The target is a glyoxalase from Alphaproteobacteria.

Target sequence: MTQNFKPQNMPTLIPYLTVSQAEESIRFYEKAFGFKLTNPPAKNDKGQISHVEMSYLDIQIMFTPEGVWDSIHKTPNNLGIIMPISLYLYTLDVDKLYEQALAHGAISIREPADEFWGDRFCQLKDIDGYLWSFATHVNKA

Starting minibinder sequence: VDFLLPLVEGFDPAARRWFERQLHWTKQHYRAAGGTEKQQRQMEADARALLRQAAELDAEARAR

The two are predicted to dock like this:
Amino acid sequence: MTQNFKPQNMPTLIPYLTVSQAEESIRFYEKAFGFKLTNPPAKNDKGQISHVEMSYLDIQIMFTPEGVWDSIHKTPNNLGIIMPISLYLYTLDVDKLYEQALAHGAISIREPADEFWGDRFCQLKDIDGYLWSFATHVNKA
Amino acid sequence: VDFLLPLVEGFDPAARRWFERQLHWTKQHYRAAGGTEKQQRQMEADARALLRQAAELDAEARAR
């Protein structure tokens, strides 16, 4: 029997982000990218949302807002950087997701196009400056 | 703050799992912040706020 090294039903890799405003990020990830809350957000003793968990298909993300913990972490926008990591996700219909994301505040970096590696691919920047790549696989394996 | 865990043993299972999960993340965040005496007091305050939220979730489940 394998050792229970992680909670059941949790992905083995979970991006943990710092965001500017937790409520705005919840709305953005729901409306723009189709994520859903997996449970009610946690609030600290001051009533601030302190930890959020959201899922999309078989993956999850977690995030915490700036200034809630004694942490120096800031968003890419507040650090003034171009994020050196892109989160690459497969989605059923990348064209539909792209238009939905633009309608809800994402910034286009690359429009959807069929790429040489077999994916129809786009790239978007979110409201905090994180870089997201969405793709629909269109080439047969 | 693990001394709070017995207080949710009789809660609706979803509310109990929620509290256990959120307490875990609260502890991880304070562990990363260095664990000073002030941070330990703040961690306990946050954990007690989570307990109140779990109690609300438990009450909502019972009201259904």
């Amino acid at each position: 029997m394998t050792q229970n090294f992680k909670p059941q039903n949790m992905p083995t890799l979970i991006p943990y982000l710092t965001v500017s405003q937790a409520e705005e990020s919840i709305r953005f990830y729901e409306k723009a990218f189709g994520f859903k809350l997996t449970n009610p957000p946690a609030k600290n003793d001051k009533g601030q949302i302190s930890h959020v968990e959201m899922s999309y298909l078989d993956i999850q993300i977690m995030f915490t807002p700036e200034g809630v913990w004694d942490s120096i972490h800031k968003t890419p926008n507040n650090l003034g950087i171009i994020m050196p990591i892109s989160l690459y996700l497969y989605t059923l219909d990348v064209d539909k997701l792209y238009e939905q994301a633009l309608a809800h505040g994402a910034i286009s970096i690359r429009e959807p196009a069929d790429e040489f590696w077999g994916d129809r691919f786009c790239q978007l920047k979110d409201i905090d400056g994180y870089l997201w790549s969405f793709a629909t696989h269109v080439n047969k394996a | 703050v693990d001394f709070l865990l017995p207080l949710v043993e009789g809660f609706d299972p979803a509310a109990r799992r929620w509290f256990e999960r959120q307490l875990h993340w609260t502890k991880q965040h304070y562990r990363a912040a260095g664990g000073t005496e002030k941070q330990q007091r703040q961690m306990e305050a946050d954990a007690r706020a989570l307990l109140r939220q779990a109690a609300e979730l438990d009450a909502e489940a019972r009201a259904r």

All structures and outcomes described here are computed predictions, not measurements.

If H29V/Q42R is made, binding is predicted to be poorer than for the starting design, which serves as the reference. H29, on the binder's second helix, lies against target Y16, T64 and W69 and hydrogen-bonds to both aromatics, while Q42, on the third helix, hydrogen-bonds to target D45. Valine cannot make histidine's side-chain bonds, a plausible cost, but the variant has no reliable modelled pose and the two mutations cannot be judged separately.

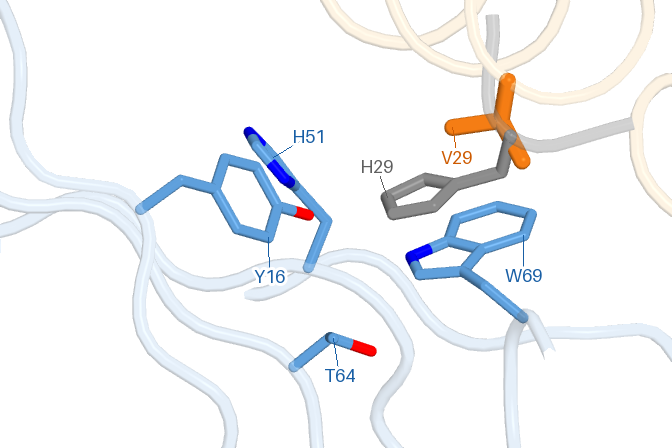
H29V beside target Y16, H51, T64 and W69, with the old side chain in gray, the new one in orange and target residues in blue. Dashes in these pictures mark polar contacts in a single prediction; the text goes by what most predictions agree on, which may be fewer bonds.

The Q22L/A33N variant is predicted to bind worse than the reference. Binder Q22 rests on A42 in a target loop, and binder A33 only grazes target D70. Leucine removes a polar amide and asparagine adds bulk at the edge of the site, but the variant's placement is too uncertain to show which matters.

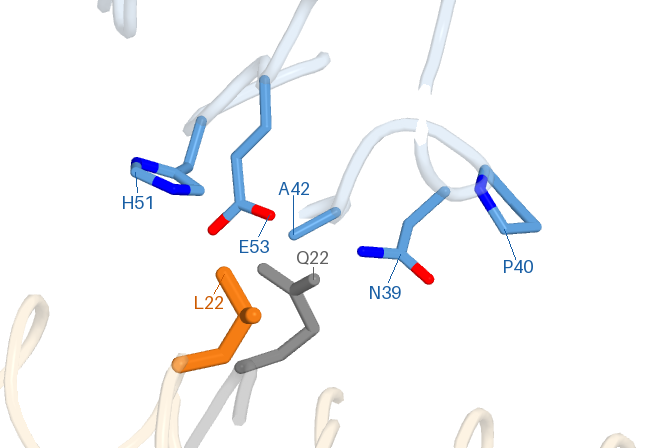
Q22L with target N39, P40, A42, H51 and E53.

With W25S/Y30M, the binder is expected to hold the target less tightly. Binder W25 lies against Y16, H51 and M62 on the target's strands, and binder Y30 meets target W69. No dependable pose emerges. Serine cannot cover the surface that an indole does, which may explain the loss, although the ring at position 30 disappears in the same step.

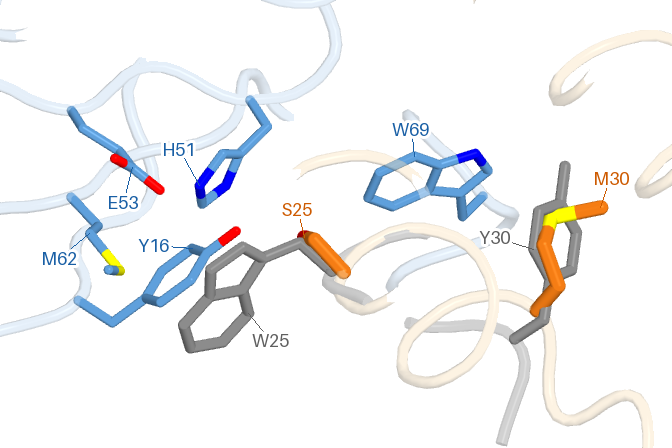
W25S/Y30M with target Y16, H51, E53, M62 and W69.

Set against the reference, A45G is equivalent in predicted binding. The methyl group of binder A45 touches target D45, whereas glycine hardly reaches it, and the hydrogen bond from binder Q42 to that aspartate also goes. Neither contact seems to contribute much. The starting design remains the reference.

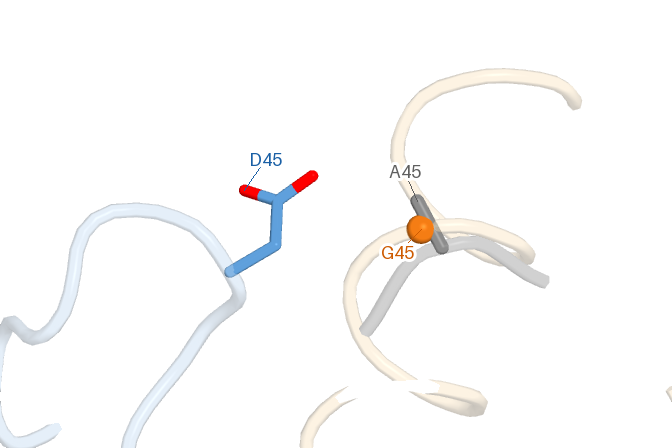
A45G beside target D45.

If Q39H/A45Y is made, binding is expected to be better, and this variant becomes the reference. Binder H39 keeps the hydrogen bond that glutamine made to target D70, and binder Y45 takes over the contact with target D45. Elsewhere, binder W18 loses its packing against target P40. The rings may offer these loop aspartates more surface, but the mutated positions keep the same partners, so the contacts do not settle where the gain arises.

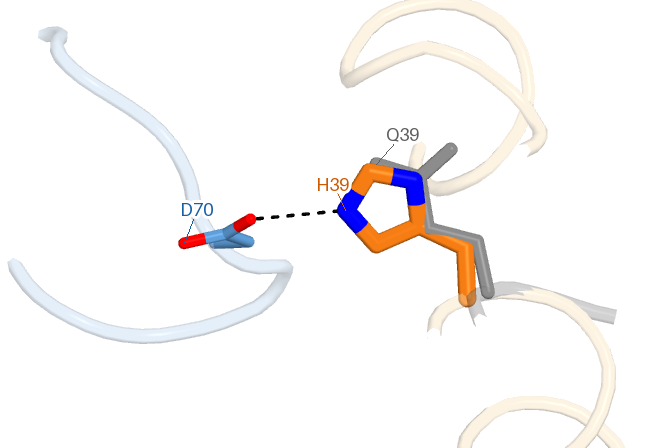
Q39H beside target D70.

The W18F/T26I variant is predicted to bind worse than the new reference. Binder W18 sits against target N39 and A42 and hydrogen-bonds to the backbone of P40. Phenylalanine, which lacks the indole NH, only rests against P40, and binder L50 also loses touch with target A42. Since binder I26 meets target W69 just as threonine did, position 18 is the likelier cause, though it is not changed alone.

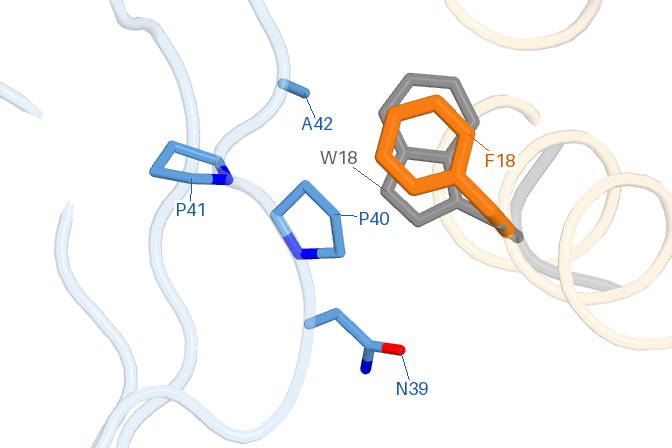
W18F with target N39, P40, P41 and A42.

With Q22E/Y30W, predicted binding is far weaker, and the model cannot place the binder with any assurance. Binder position 22, which touches target A42, gains a negative charge in the neighbourhood of target E53. Position 30 must meanwhile fit a larger ring beside target W69. Repulsion and crowding are both possible explanations.

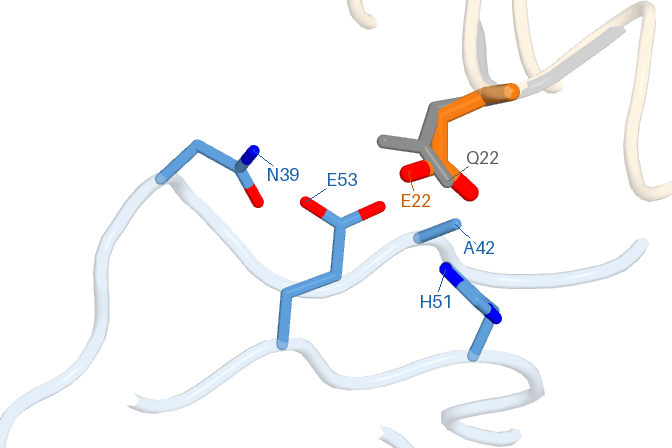
Q22E, with the variant laid onto the earlier design's pose, near target N39, A42, H51 and E53.

D46N, compared with the reference, is weaker in predicted binding. At this binder position, aspartate and asparagine both lie against target N44 and hydrogen-bond to the backbone of target D45. The variant even gains a salt bridge from binder K38 to target D70. Removing a negative charge next to a target aspartate might seem helpful, yet this single mutation favors keeping it, for reasons the contacts do not reveal.

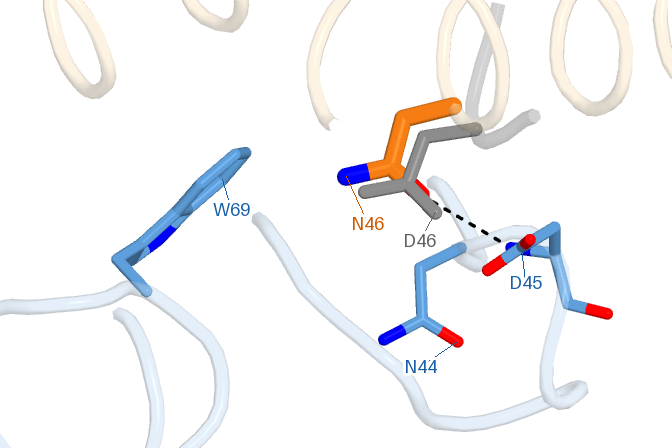
D46N with target N44, D45 and W69.

If Q22E/Q42E is made, binding is expected to be far poorer. In the reference, binder Q22 touches target A42, while binder Q42 only brushes target D45 and K46. The variant yields no trustworthy pose. Both mutations add negative charge toward an already acidic surface. A second large loss involving Q22E casts suspicion on that glutamate, although each time it has a companion.

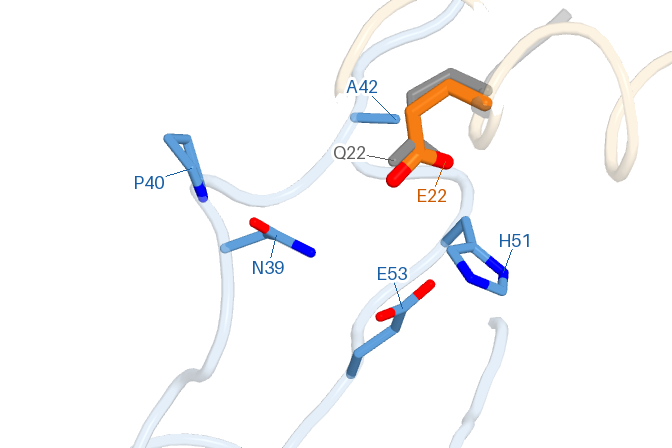
Q22E with target N39, P40, A42, H51 and E53.

The Y45F/D46S variant is predicted to bind far worse, with no well-defined arrangement on the target. Both binder positions face the target loop carrying N44 and D45. Phenylalanine removes only a hydroxyl, while serine shortens the side chain at 46 and removes its charge. Given the result with D46N, losing the aspartate is the more plausible cause, but that is an inference.

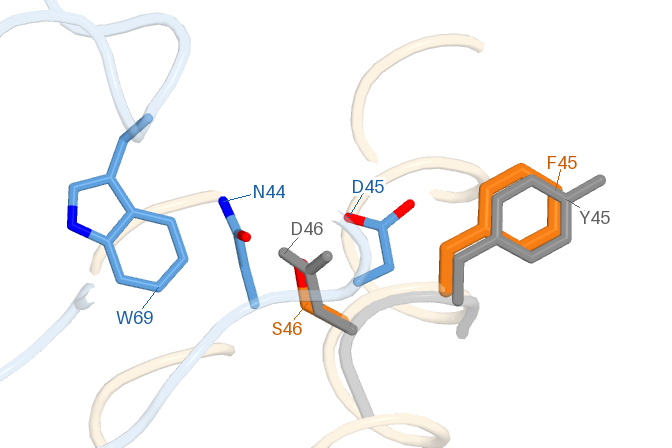
Y45F/D46S with target N44, D45 and W69.

With Q22N, the binder is expected to hold the target more tightly, and the mutation joins the reference. Binder N22 keeps the contact with target A42, while binder L50 loses its own contact with that residue. No new bond accounts for the gain. A shorter, neutral amide may simply fit this spot better, which is consistent with the poorer showing of the leucine and glutamate variants.

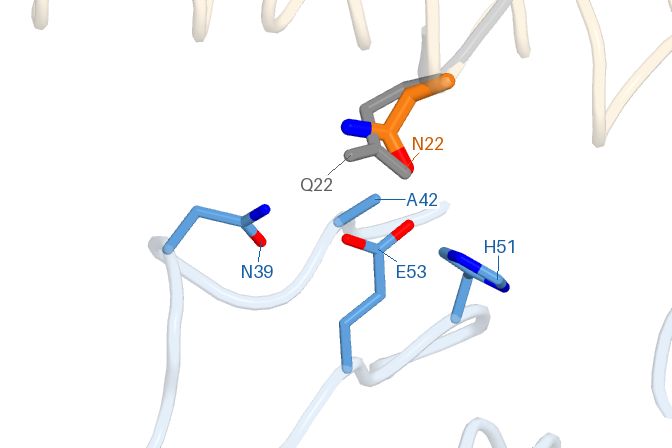
Q22N with target N39, A42, H51 and E53.

Relative to that reference, Q28M/A32Q is stronger in predicted binding, and both mutations are carried forward. Binder Q28 had no lasting contact with the target, but methionine reaches target Y16, offering its ring a flexible, nonpolar partner. Binder W25 also gains a hydrogen bond to target E53. Position 32 makes no consistent contact before or after, so M28 is the more evident contributor, though an indirect effect of Q32 cannot be excluded.

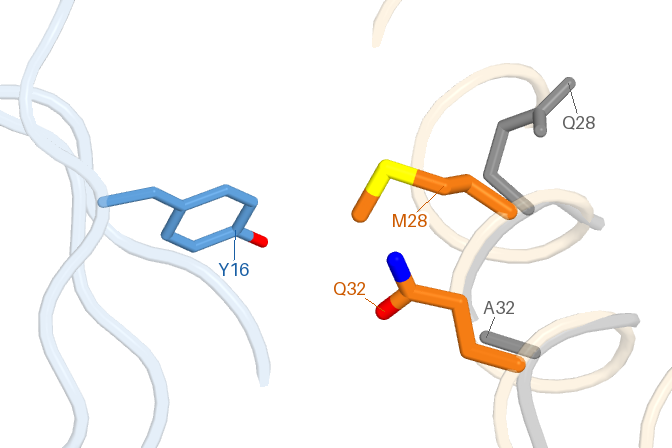
Q28M/A32Q with target Y16.

If W18L/R21H is made, binding is predicted to be far poorer. Binder W18 supplies the hydrogen bond to the backbone of target P40, and binder R21 forms a salt bridge with target E53. Leucine has no side-chain donor, and histidine is shorter than arginine and mostly uncharged. The model finds no convincing pose, perhaps because both polar anchors are removed together.

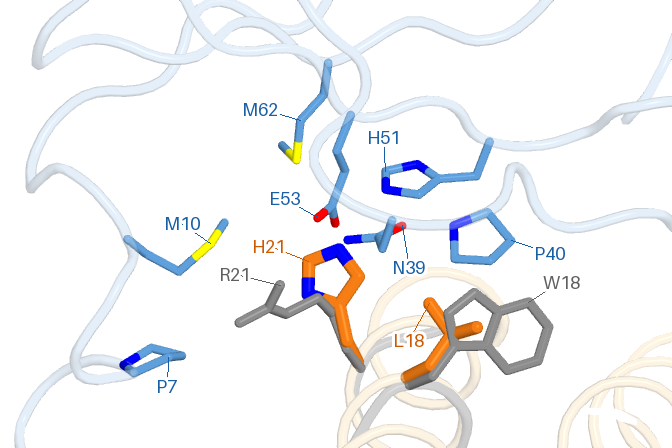
W18L/R21H, with the variant laid onto the earlier design's pose, near target P7, M10, N39, P40, H51, E53 and M62.

The M28W/D46M variant is expected to bind worse than the reference. Binder W28 still meets target Y16. Binder M46 spreads across target K43, N44 and W69 and removes the like-charge pairing with target D45, but gives up the hydrogen bond to its backbone. Elsewhere, binder H29 gains a hydrogen bond to target W69, while binder W25 loses its bond to target E53. Wider nonpolar contact apparently fails to compensate, though either mutation could be responsible.

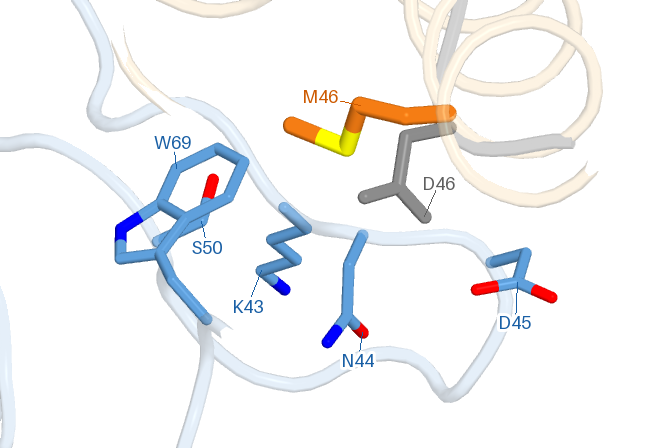
D46M with target K43, N44, D45, S50 and W69.

With R21I/Q53Y, predicted binding is far weaker and the binder's position is unresolved. Isoleucine cannot replace the salt bridge from binder R21 to target E53. Binder Q53 lies along target K43 and hydrogen-bonds to its backbone, a geometry that a rigid tyrosine may not reproduce. Both variants lacking R21 fare very poorly, which suggests that the charge pair matters without isolating it.

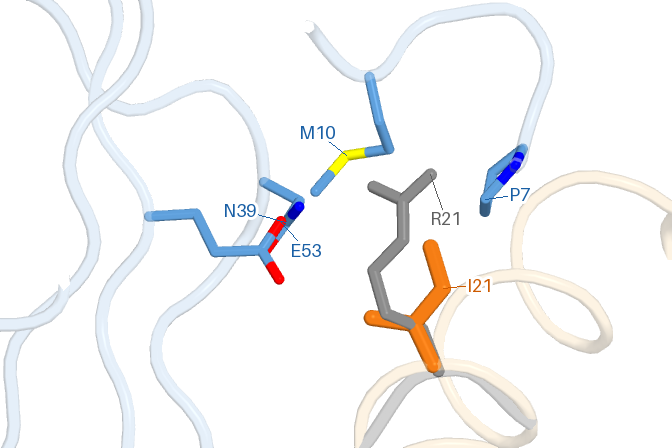
R21I, with the variant laid onto the earlier design's pose, near target P7, M10, N39 and E53.

Y45N and the reference are about equal in predicted binding, so tyrosine stays. Binder N45 touches target D45 as the ring did. Together with A45G, this suggests a tolerant position, and it hints that the earlier gain from Q39H/A45Y owes more to the histidine.

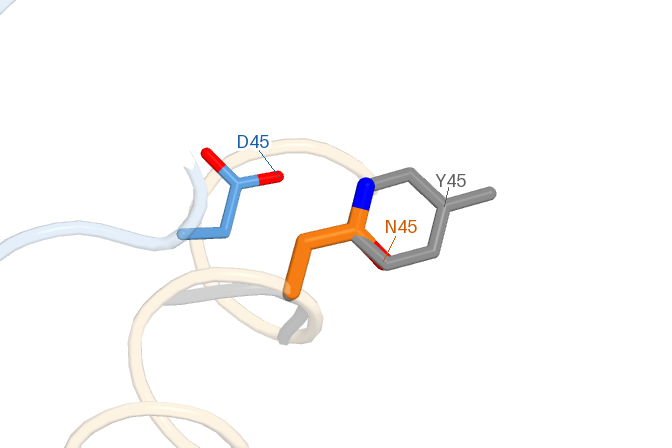
Y45N beside target D45.

If T26V/A33N is made, binding is expected to be poorer, and the reference is unchanged. Binder V26 keeps the contact with target W69 but lacks threonine's hydroxyl. Binder A33 only skims target W69 and D70, whereas asparagine hydrogen-bonds to the backbone of W69 and touches target S71. These added contacts do not explain the loss. The cost of taking an amide out of water, or of losing helix-favoring alanine, may outweigh them, and the valine may also contribute.

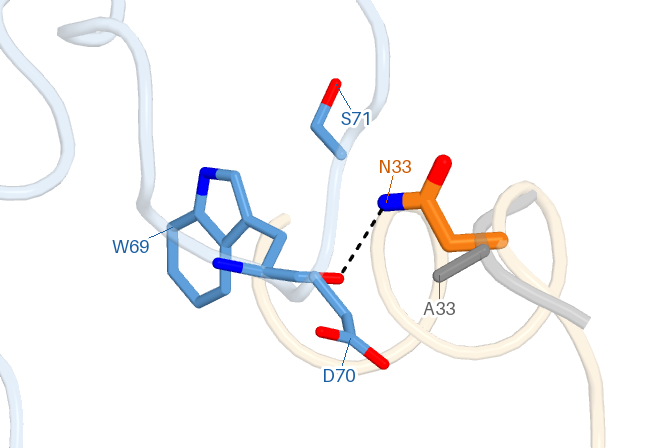
A33N with target W69, D70 and S71.

The best design overall carries Q22N/Q28M/A32Q/Q39H/A45Y. It is predicted to bind far better than the starting design, with a confidently modelled interface.

Final sequence: VDFLLPLVEGFDPAARRWFERNLHWTKMHYRQAGGTEKHQRQMEYDARALLRQAAELDAEARAR

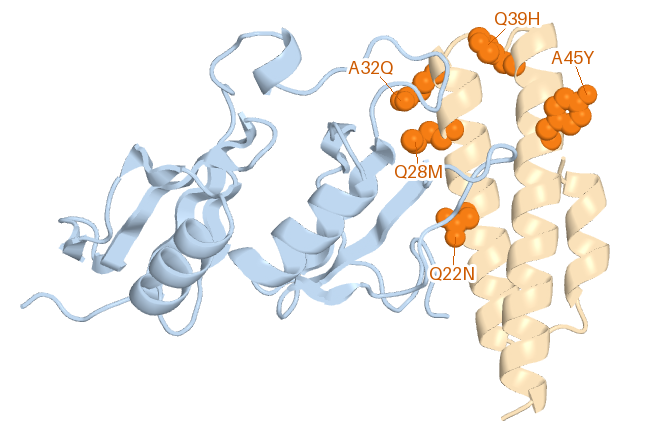
The whole final complex, with the target in pale blue, the binder in pale orange and the side chains that differ from the start as orange spheres.

The predictions favor a binder whose second helix covers the target's strands with large side chains that can also make polar bonds. W25 lies against target Y16, H51 and M62 and hydrogen-bonds to H51 and E53. H29 bonds to target Y16 and reaches T64 and W69, with methionine at 28 adding nonpolar contact to Y16, and T26 and Y30 flanking W69. Position 21 appears to need a long, positive side chain for target E53, and position 18 an aromatic donor for the backbone of target P40. Most of these preferences are inferred from paired mutations.

Single mutations give firmer evidence at the target's loops, where the predictions prefer asparagine at binder position 22, against target A42, and aspartate at 46, against target N44 and D45. On the third helix, the favored design also offers H39 to target D70 and Q53 to the backbone of target K43, with A49 and L57 supplying nonpolar contact. Position 45 appears to accept small or large side chains.

The predictions argue against shrinking the binder's tryptophans, replacing H29, R21 or D46, or adding negative charge at 22. Variants with asparagine at 33 or a purely nonpolar side chain at 26 also fare worse, although those mutations are never tested alone. An extra hydrogen bond or salt bridge does not by itself ensure better predicted binding to this target.